Variants of a minibinder against mitochondrial ATP synthase subunit delta

The binder covers a sheet of strands on the target, the loops at its edges and the neighbouring helices, a surface that mixes hydrophobic patches with polar and acidic side chains. The target is the delta subunit of mitochondrial ATP synthase from Neurospora crassa, and the binder is a three-helix protein of 82 residues.

Target sequence: AEAVADKIKLSLSLPHQAIYKSQDVVQVNIPAVSGEMGVLANHVPSIEQLKPGLVEVIEESGSNKQYFLSGGFAVVQPGSKLSINAVEGYALEDFSAEAVRAQIAEAQKIVSGGGSQQDIAEAQVELEVLESLQAVLK

Starting binder: SPEDERKRAIIALSRELISEKVIEGIREKIAITARRLVKIFGDDERGKRLAKDTMAGMEDWIEFLKSNIREAIKFLEEMLAQ

Folding the sequences together gives this model.
């Protein structure tokens, strides 16, 4: 037997950039639809859908980096690889709590009958993401 | 075996996730999300740039996702063949 992997090779990709590009990290915590999930080296292969929430990356240095993702997919691959494809993701400090509150109020107006059925459906998706973001911003 | 059935279930779900119908829904979701983040940032110029970059990178991102899922499917299929 060999202690081949004590780290995960993380790729965290957005459509416009790669936040991590096959980089060794110690642990990644993801907000899977099935429940909160910690991924460490030698995790079994898995494919998880993500709900809006925090992805936490524990780097080799011991630093804990937090990214809010609006959703996406996490693919645990053979060889202690983890690929996260997120539609959008940001460092938590990039958000304004005041702007998020205003956007929640606007989306709620639309959900309450302030538009077409397509407008309402889009507003409901937006509201889910914004409320999740508000919960982590305080 | 129960383990083999779990692998087959994962494969079936993963193939559905990369079907053209589901992928087209993901494209639409990316567009909706890009418009939403313009509002959240409170800075129209930063939000406009982000939306533009998101749409420009969308197809490469989708192909990366599909490639990763296909690799996982192939691994599980090879395990089932043993």
């Amino acid at each position: 037997a060999e202690a081949v992997a004590d780290k995960i090779k993380l790729s965290l990709s957005l459509p416009h950039q790669a936040i991590y590009k096959s980089q060794d990290v110690v642990q990644v915590n993801i907000p899977a639809v099935s429940g909160e999930m910690g991924v460490l080296a030698n995790h079994v292969p898995s494919i998880e859908q993500l709900k809006p929430g925090l992805v936490e990356v524990i780097e080799e240095s011991g630093s804990n980096k937090q990214y809010f993702l609006s959703g996406g997919f996490a693919v645990v691959q053979p060889g202690s690889k983890l690929s996260i494809n997120a539609v959008e993701g940001y460092a938590l400090e990039d958000f304004s709590a005041e702007a998020v509150r205003a956007q929640i109020a606007e989306a709620q107006k639309i959900v309450s009958g302030g538009g077409s059925q397509q407008d309402i459906a889009e507003a409901q998706v937006e509201l889910e993401v914004l409320e999740s973001l508000q919960a982590v911003l305080k | 075996s129960p383990e083999d059935e779990r692998k087959r279930a994962i494969i079936a779900l993963s193939r559905e996730l990369i079907s053209e119908k589901v992928i087209e829904g993901i494209r639409e979701k990316i567009a909706i999300t890009a418009r939403r983040l313009v509002k959240i940032f409170g800075d129209d110029e930063r939000g406009k740039r982000l939306a533009k970059d998101t749409m420009a990178g969308m197809e490469d991102w989708i192909e990366f996702l599909k490639s990763n899922i296909r690799e996982a499917i192939k691994f599980l299929e090879e395990m089932l063949a043993q």

All structures and binding outcomes here are computed, not measured.

1. Q: What does F75Q do to the binder's predicted affinity for the target?
A: Nothing meaningful. In binder helix 3, F75 rests against target P45 and P78. Glutamine keeps P78 and exchanges P45 for a hydrogen bond to target Q77, apparently an even trade. The starting design remains the running best.

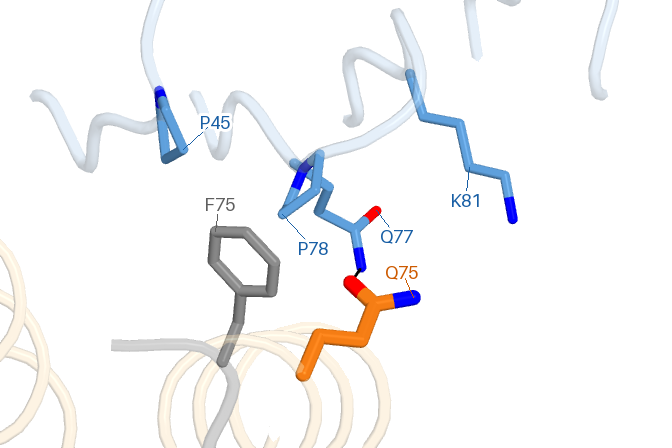
F75Q beside target P45, Q77, P78 and K81, with the old side chain gray, the new one orange and target residues blue. Dashes in these pictures mark polar contacts in a single prediction; the text follows the consensus of the predictions, so the two can differ.

2. Q: Say we put F41N+F75I into the binder. Gain, loss, or no real change in binding?
A: A predicted loss. The binder's loop residue F41 lies against target Y90, whereas asparagine only grazes target D94 and A99. Isoleucine at 75 keeps target P78 but not P45. Losing the aromatic pairing is a plausible cause, though neither substitution is tested alone.

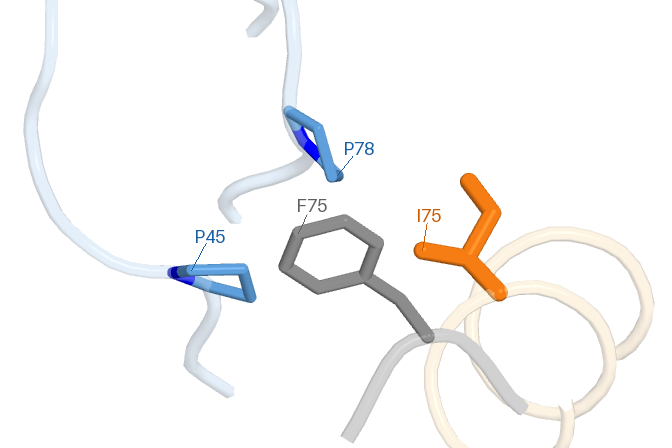
F75I beside target P45 and P78.

3. Q: Is the A72L mutant an improvement over the running best?
A: Yes, a large improvement in predicted binding. In helix 3, alanine scarcely reaches target I47 and V75, while leucine settles against both, along with P45 and S46. Binder L17 and I69 also gain contact with target I47. The larger side chain probably fills a mostly hydrophobic gap. A72L is carried forward.

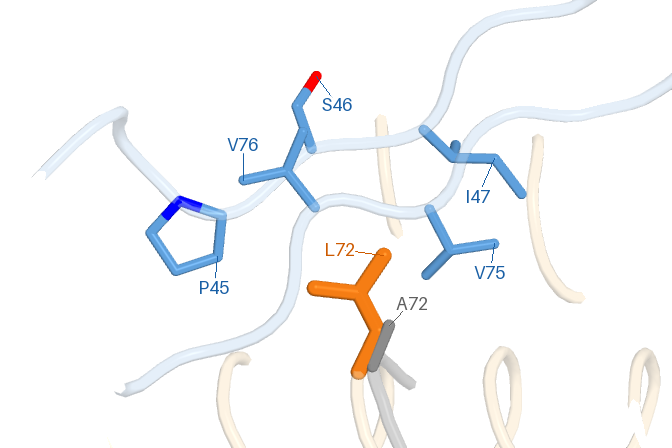
A72L with target P45, S46, I47, V75 and V76.

4. Q: Does R36K+L72H weaken or strengthen binding?
A: It greatly weakens predicted binding. In helix 2, lysine preserves the salt bridge to target E88 but loses arginine's contact with target E126. Histidine at 72 still meets target P45, S46 and I47, but not V75. A polar ring likely suits this patch poorly, although R36K may share the blame.

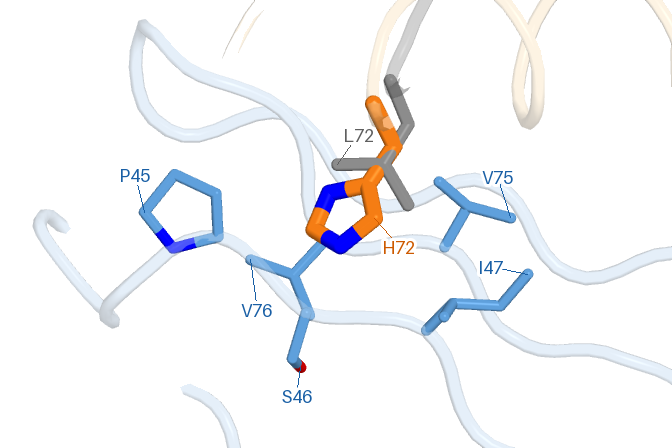
L72H with target P45, S46, I47, V75 and V76.

5. Q: What does D53L+S67K do to affinity?
A: Predicted affinity holds steady. Both positions are in helix 3. Residue 53 only brushes target P15 and H16 before and after, and residue 67 has no lasting target contact in either form, which may explain the lack of effect.

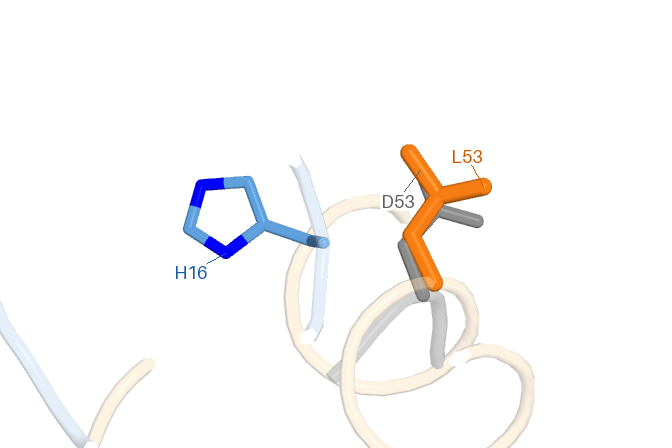
D53L near target H16.

6. Q: Suppose the binder carries E28Q+N68L. Gain, loss, or no real change?
A: No real change in modelled binding. Position 28 in helix 2 loses a marginal contact with target Q118. In helix 3, leucine replaces N68's hydrogen bonds to target Q77 and S83 with packing against V75 and S83. The new packing may offset the lost bonds.

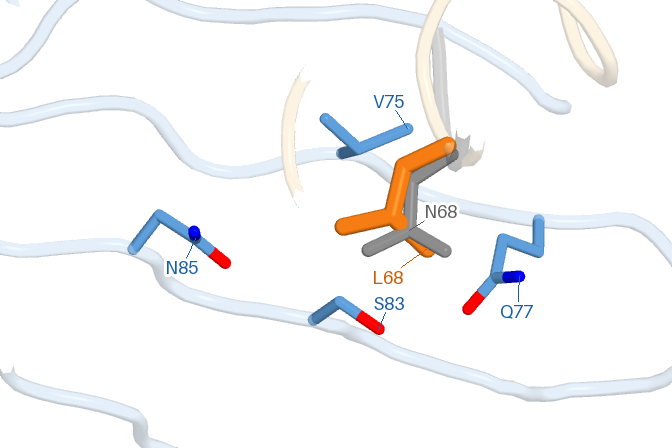
N68L with target V75, Q77, S83 and N85.

7. Q: Does I32Y+T54S improve on the running best?
A: No, its predicted binding is on par. In helix 2, I32 leans on target E122, while tyrosine hydrogen-bonds to target E126. In helix 3, T54 leans on target P15, while serine hydrogen-bonds to target H16. Both exchange packing for a polar contact, with no evident net benefit.

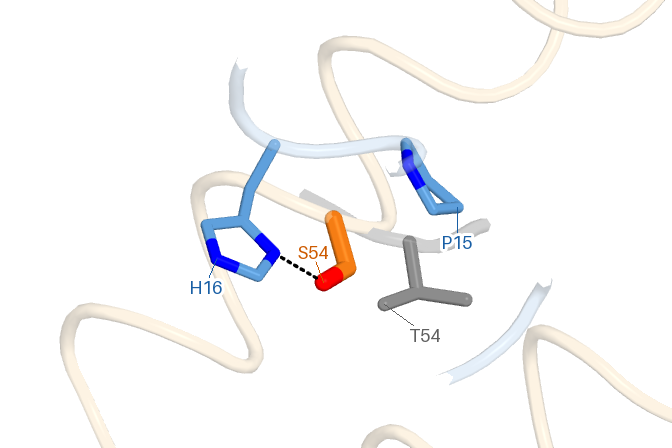
T54S beside target P15 and H16.

8. Q: Does K29Y+G57F weaken or strengthen binding?
A: It weakens computed binding. Tyrosine in helix 2 sits against target V87, which lysine hardly reaches. Phenylalanine in helix 3 adds bulk yet only skims target P15 and H16, much as glycine skims P15. Binder L17 and I26 lose contact with target I47 and F73, respectively, and binder W61 loses its hydrogen bond to the target's A86 backbone. The added bulk may disturb how the binder sits.

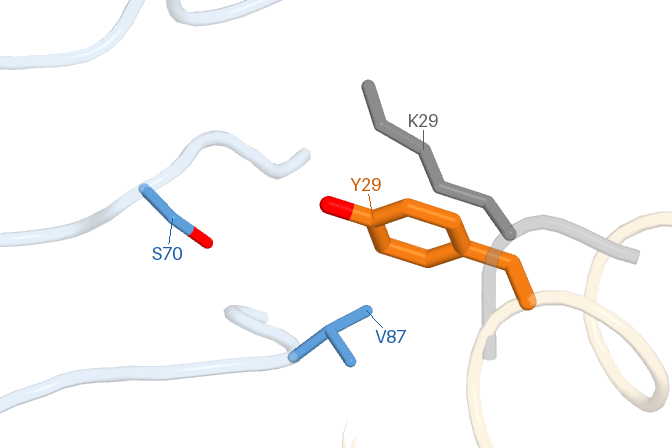
K29Y beside target S70 and V87.

9. Q: What does F64D do to affinity?
A: It raises predicted affinity slightly. F64 in helix 3 lies over two small polar target residues, S11 and S13. Aspartate instead hydrogen-bonds to target N85, as binder N68 now does too. A polar side chain seems to suit these strands, though N68 lets go of target Q77 and binder W61 loses a backbone hydrogen bond to N85. F64D joins A72L in the running best.

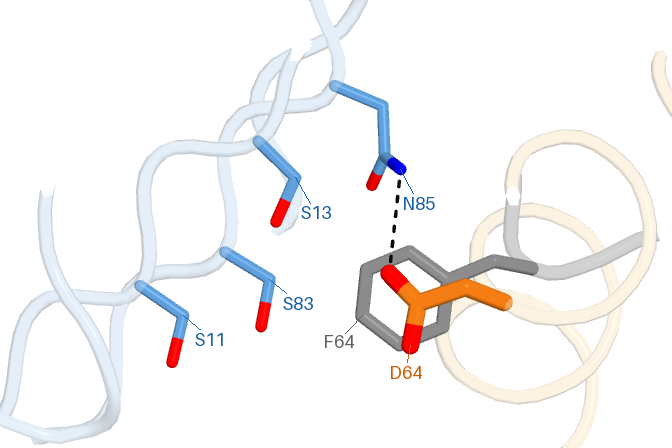
F64D with target S11, S13, S83 and N85.

10. Q: Say we introduce D53L alone. Gain, loss, or no real change?
A: No real change in binding is predicted. Leucine now rests on target H16, which aspartate only grazes. That extra contact with a target loop seems too little to matter here.

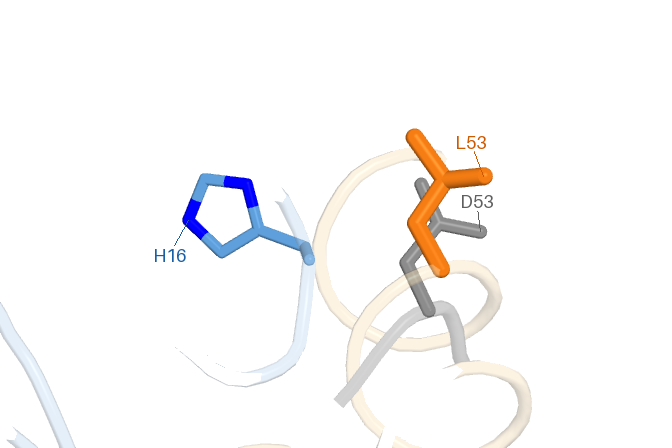
D53L beside target H16.

11. Q: Is the R27K mutant an improvement over the running best?
A: No, modelled binding is on par. This helix 2 position keeps its positive charge, and neither side chain makes a stable contact with the target, so there is probably little to gain or lose.

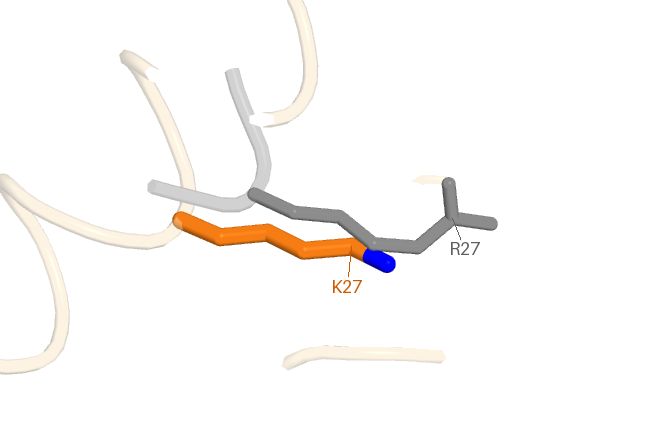
R27K, with no target residue near enough to be drawn.

12. Q: Does R36L+F75Q weaken or strengthen binding?
A: It strengthens predicted binding. Leucine at 36 gives up the salt bridge to target E88, keeps target E126 and V129, and adds L130. Nearby, binder I32 gains target E122 and V125. Q75 again trades target P45 for a hydrogen bond to Q77. Because F75Q alone is neutral in the starting design, a better hydrophobic fit against the target helix is the likelier explanation, but R36L is never isolated. Both substitutions are carried forward.

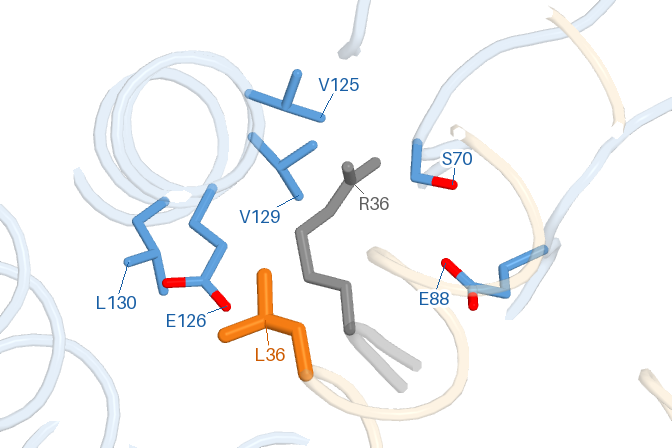
R36L with target S70, E88, V125, E126, V129 and L130.

13. Q: What does K29Y alone do to affinity?
A: Nothing meaningful, by prediction. Lysine has no persistent target contact here, whereas tyrosine lies against target S70, V87 and V125 and hydrogen-bonds to the S70 backbone. Meanwhile, binder I40 loses target V100 and Q103 and its backbone hydrogen bond with target S96. The gains and losses may cancel.

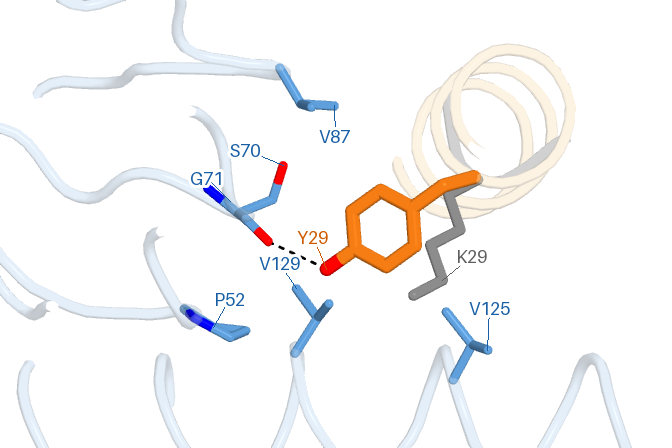
K29Y with target P52, S70, G71, V87, V125 and V129.

14. Q: Suppose we add I10M+I40Y. Gain, loss, or no real change?
A: A loss in predicted binding. In helix 1, methionine meets target P45 and S46, which isoleucine only brushes. In helix 2, tyrosine at 40 keeps target F95 and L130 and adds V129, but forfeits V100, Q103 and the backbone bond with S96. Its ring may fit this recess less well than isoleucine, though the two effects cannot be separated.

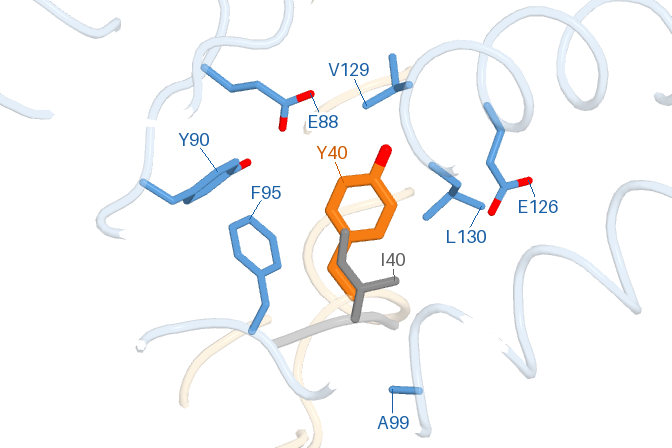
I40Y among target residues including Y90, F95, V129 and L130.

15. Q: Is L17W+A34H an improvement over the running best?
A: No, it is a large step backward in predicted binding. In helix 1, tryptophan keeps leucine's contacts with target I47 and F73 and adds E48 and Q49. In helix 2, histidine loses the hydrogen bond from the A34 backbone to target E88. Binder I40 also parts from target F95, S96 and V100. Either larger side chain, or both, may push the binder out of position.

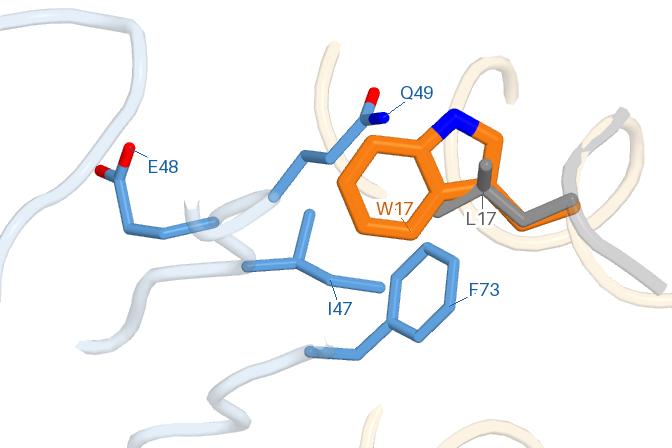
L17W with target I47, E48, Q49 and F73.

16. Q: Does K29Y+D53L weaken or strengthen binding?
A: It strengthens predicted binding. Unlike lysine, Y29 engages target S70, V87 and V125 and bonds to the S70 backbone, this time at no cost to binder I40. Residue 53 rests on target H16 as either aspartate or leucine. Neither substitution helps alone, K29Y in this same design or D53L in an earlier one, and their own contacts do not explain why the pair does. Both are kept.

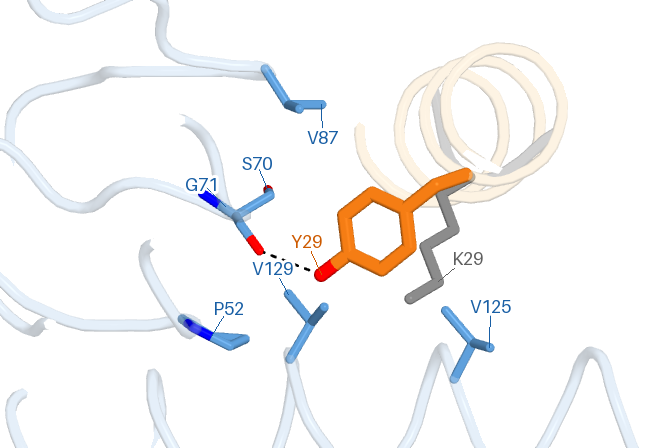
K29Y among target P52, S70, G71, V87, V125 and V129.

The best design overall is mutant 16, which carries K29Y+R36L+D53L+F64D+A72L+F75Q. It is predicted to bind far better than the start, and its interface is modelled with confidence.

Final binder: SPEDERKRAIIALSRELISEKVIEGIREYIAITARLLVKIFGDDERGKRLAKLTMAGMEDWIEDLKSNIRELIKQLEEMLAQ

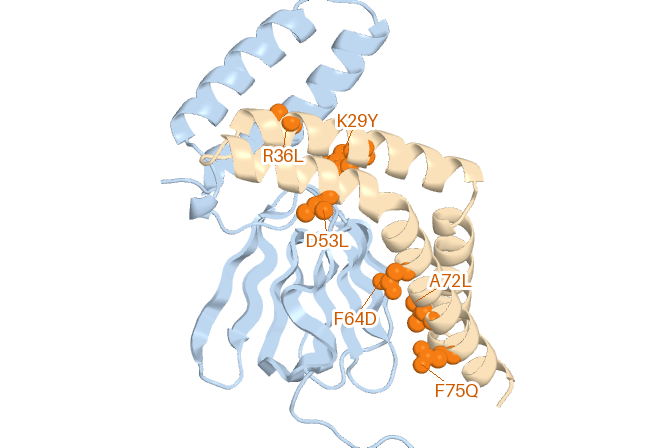
The final complex, with the target pale blue, the binder pale orange and side chains that differ from the start shown as orange spheres.

What does this target want from a binder? Most clearly, the predictions favor leucine at binder position 72, by the hydrophobic patch around target I47 and V75. They slightly favor aspartate over phenylalanine at 64, facing target N85. Binder L36, against target V129 and L130, is favored together with Q75, and binder Y29 and L53 are favored as a pair. Binder W61 and L65 sit on the central strands in both the starting and final models, though neither is varied.

The predictions also favor keeping binder L17 on target I47 and F73, a small A34 beside target E88, and binder I40 and F41 around target F95 and Y90. They argue against histidine at binder position 72, asparagine at 41 and bulky rings at 17, 34, 40 or 57, with the caution that each of these appears only alongside another substitution.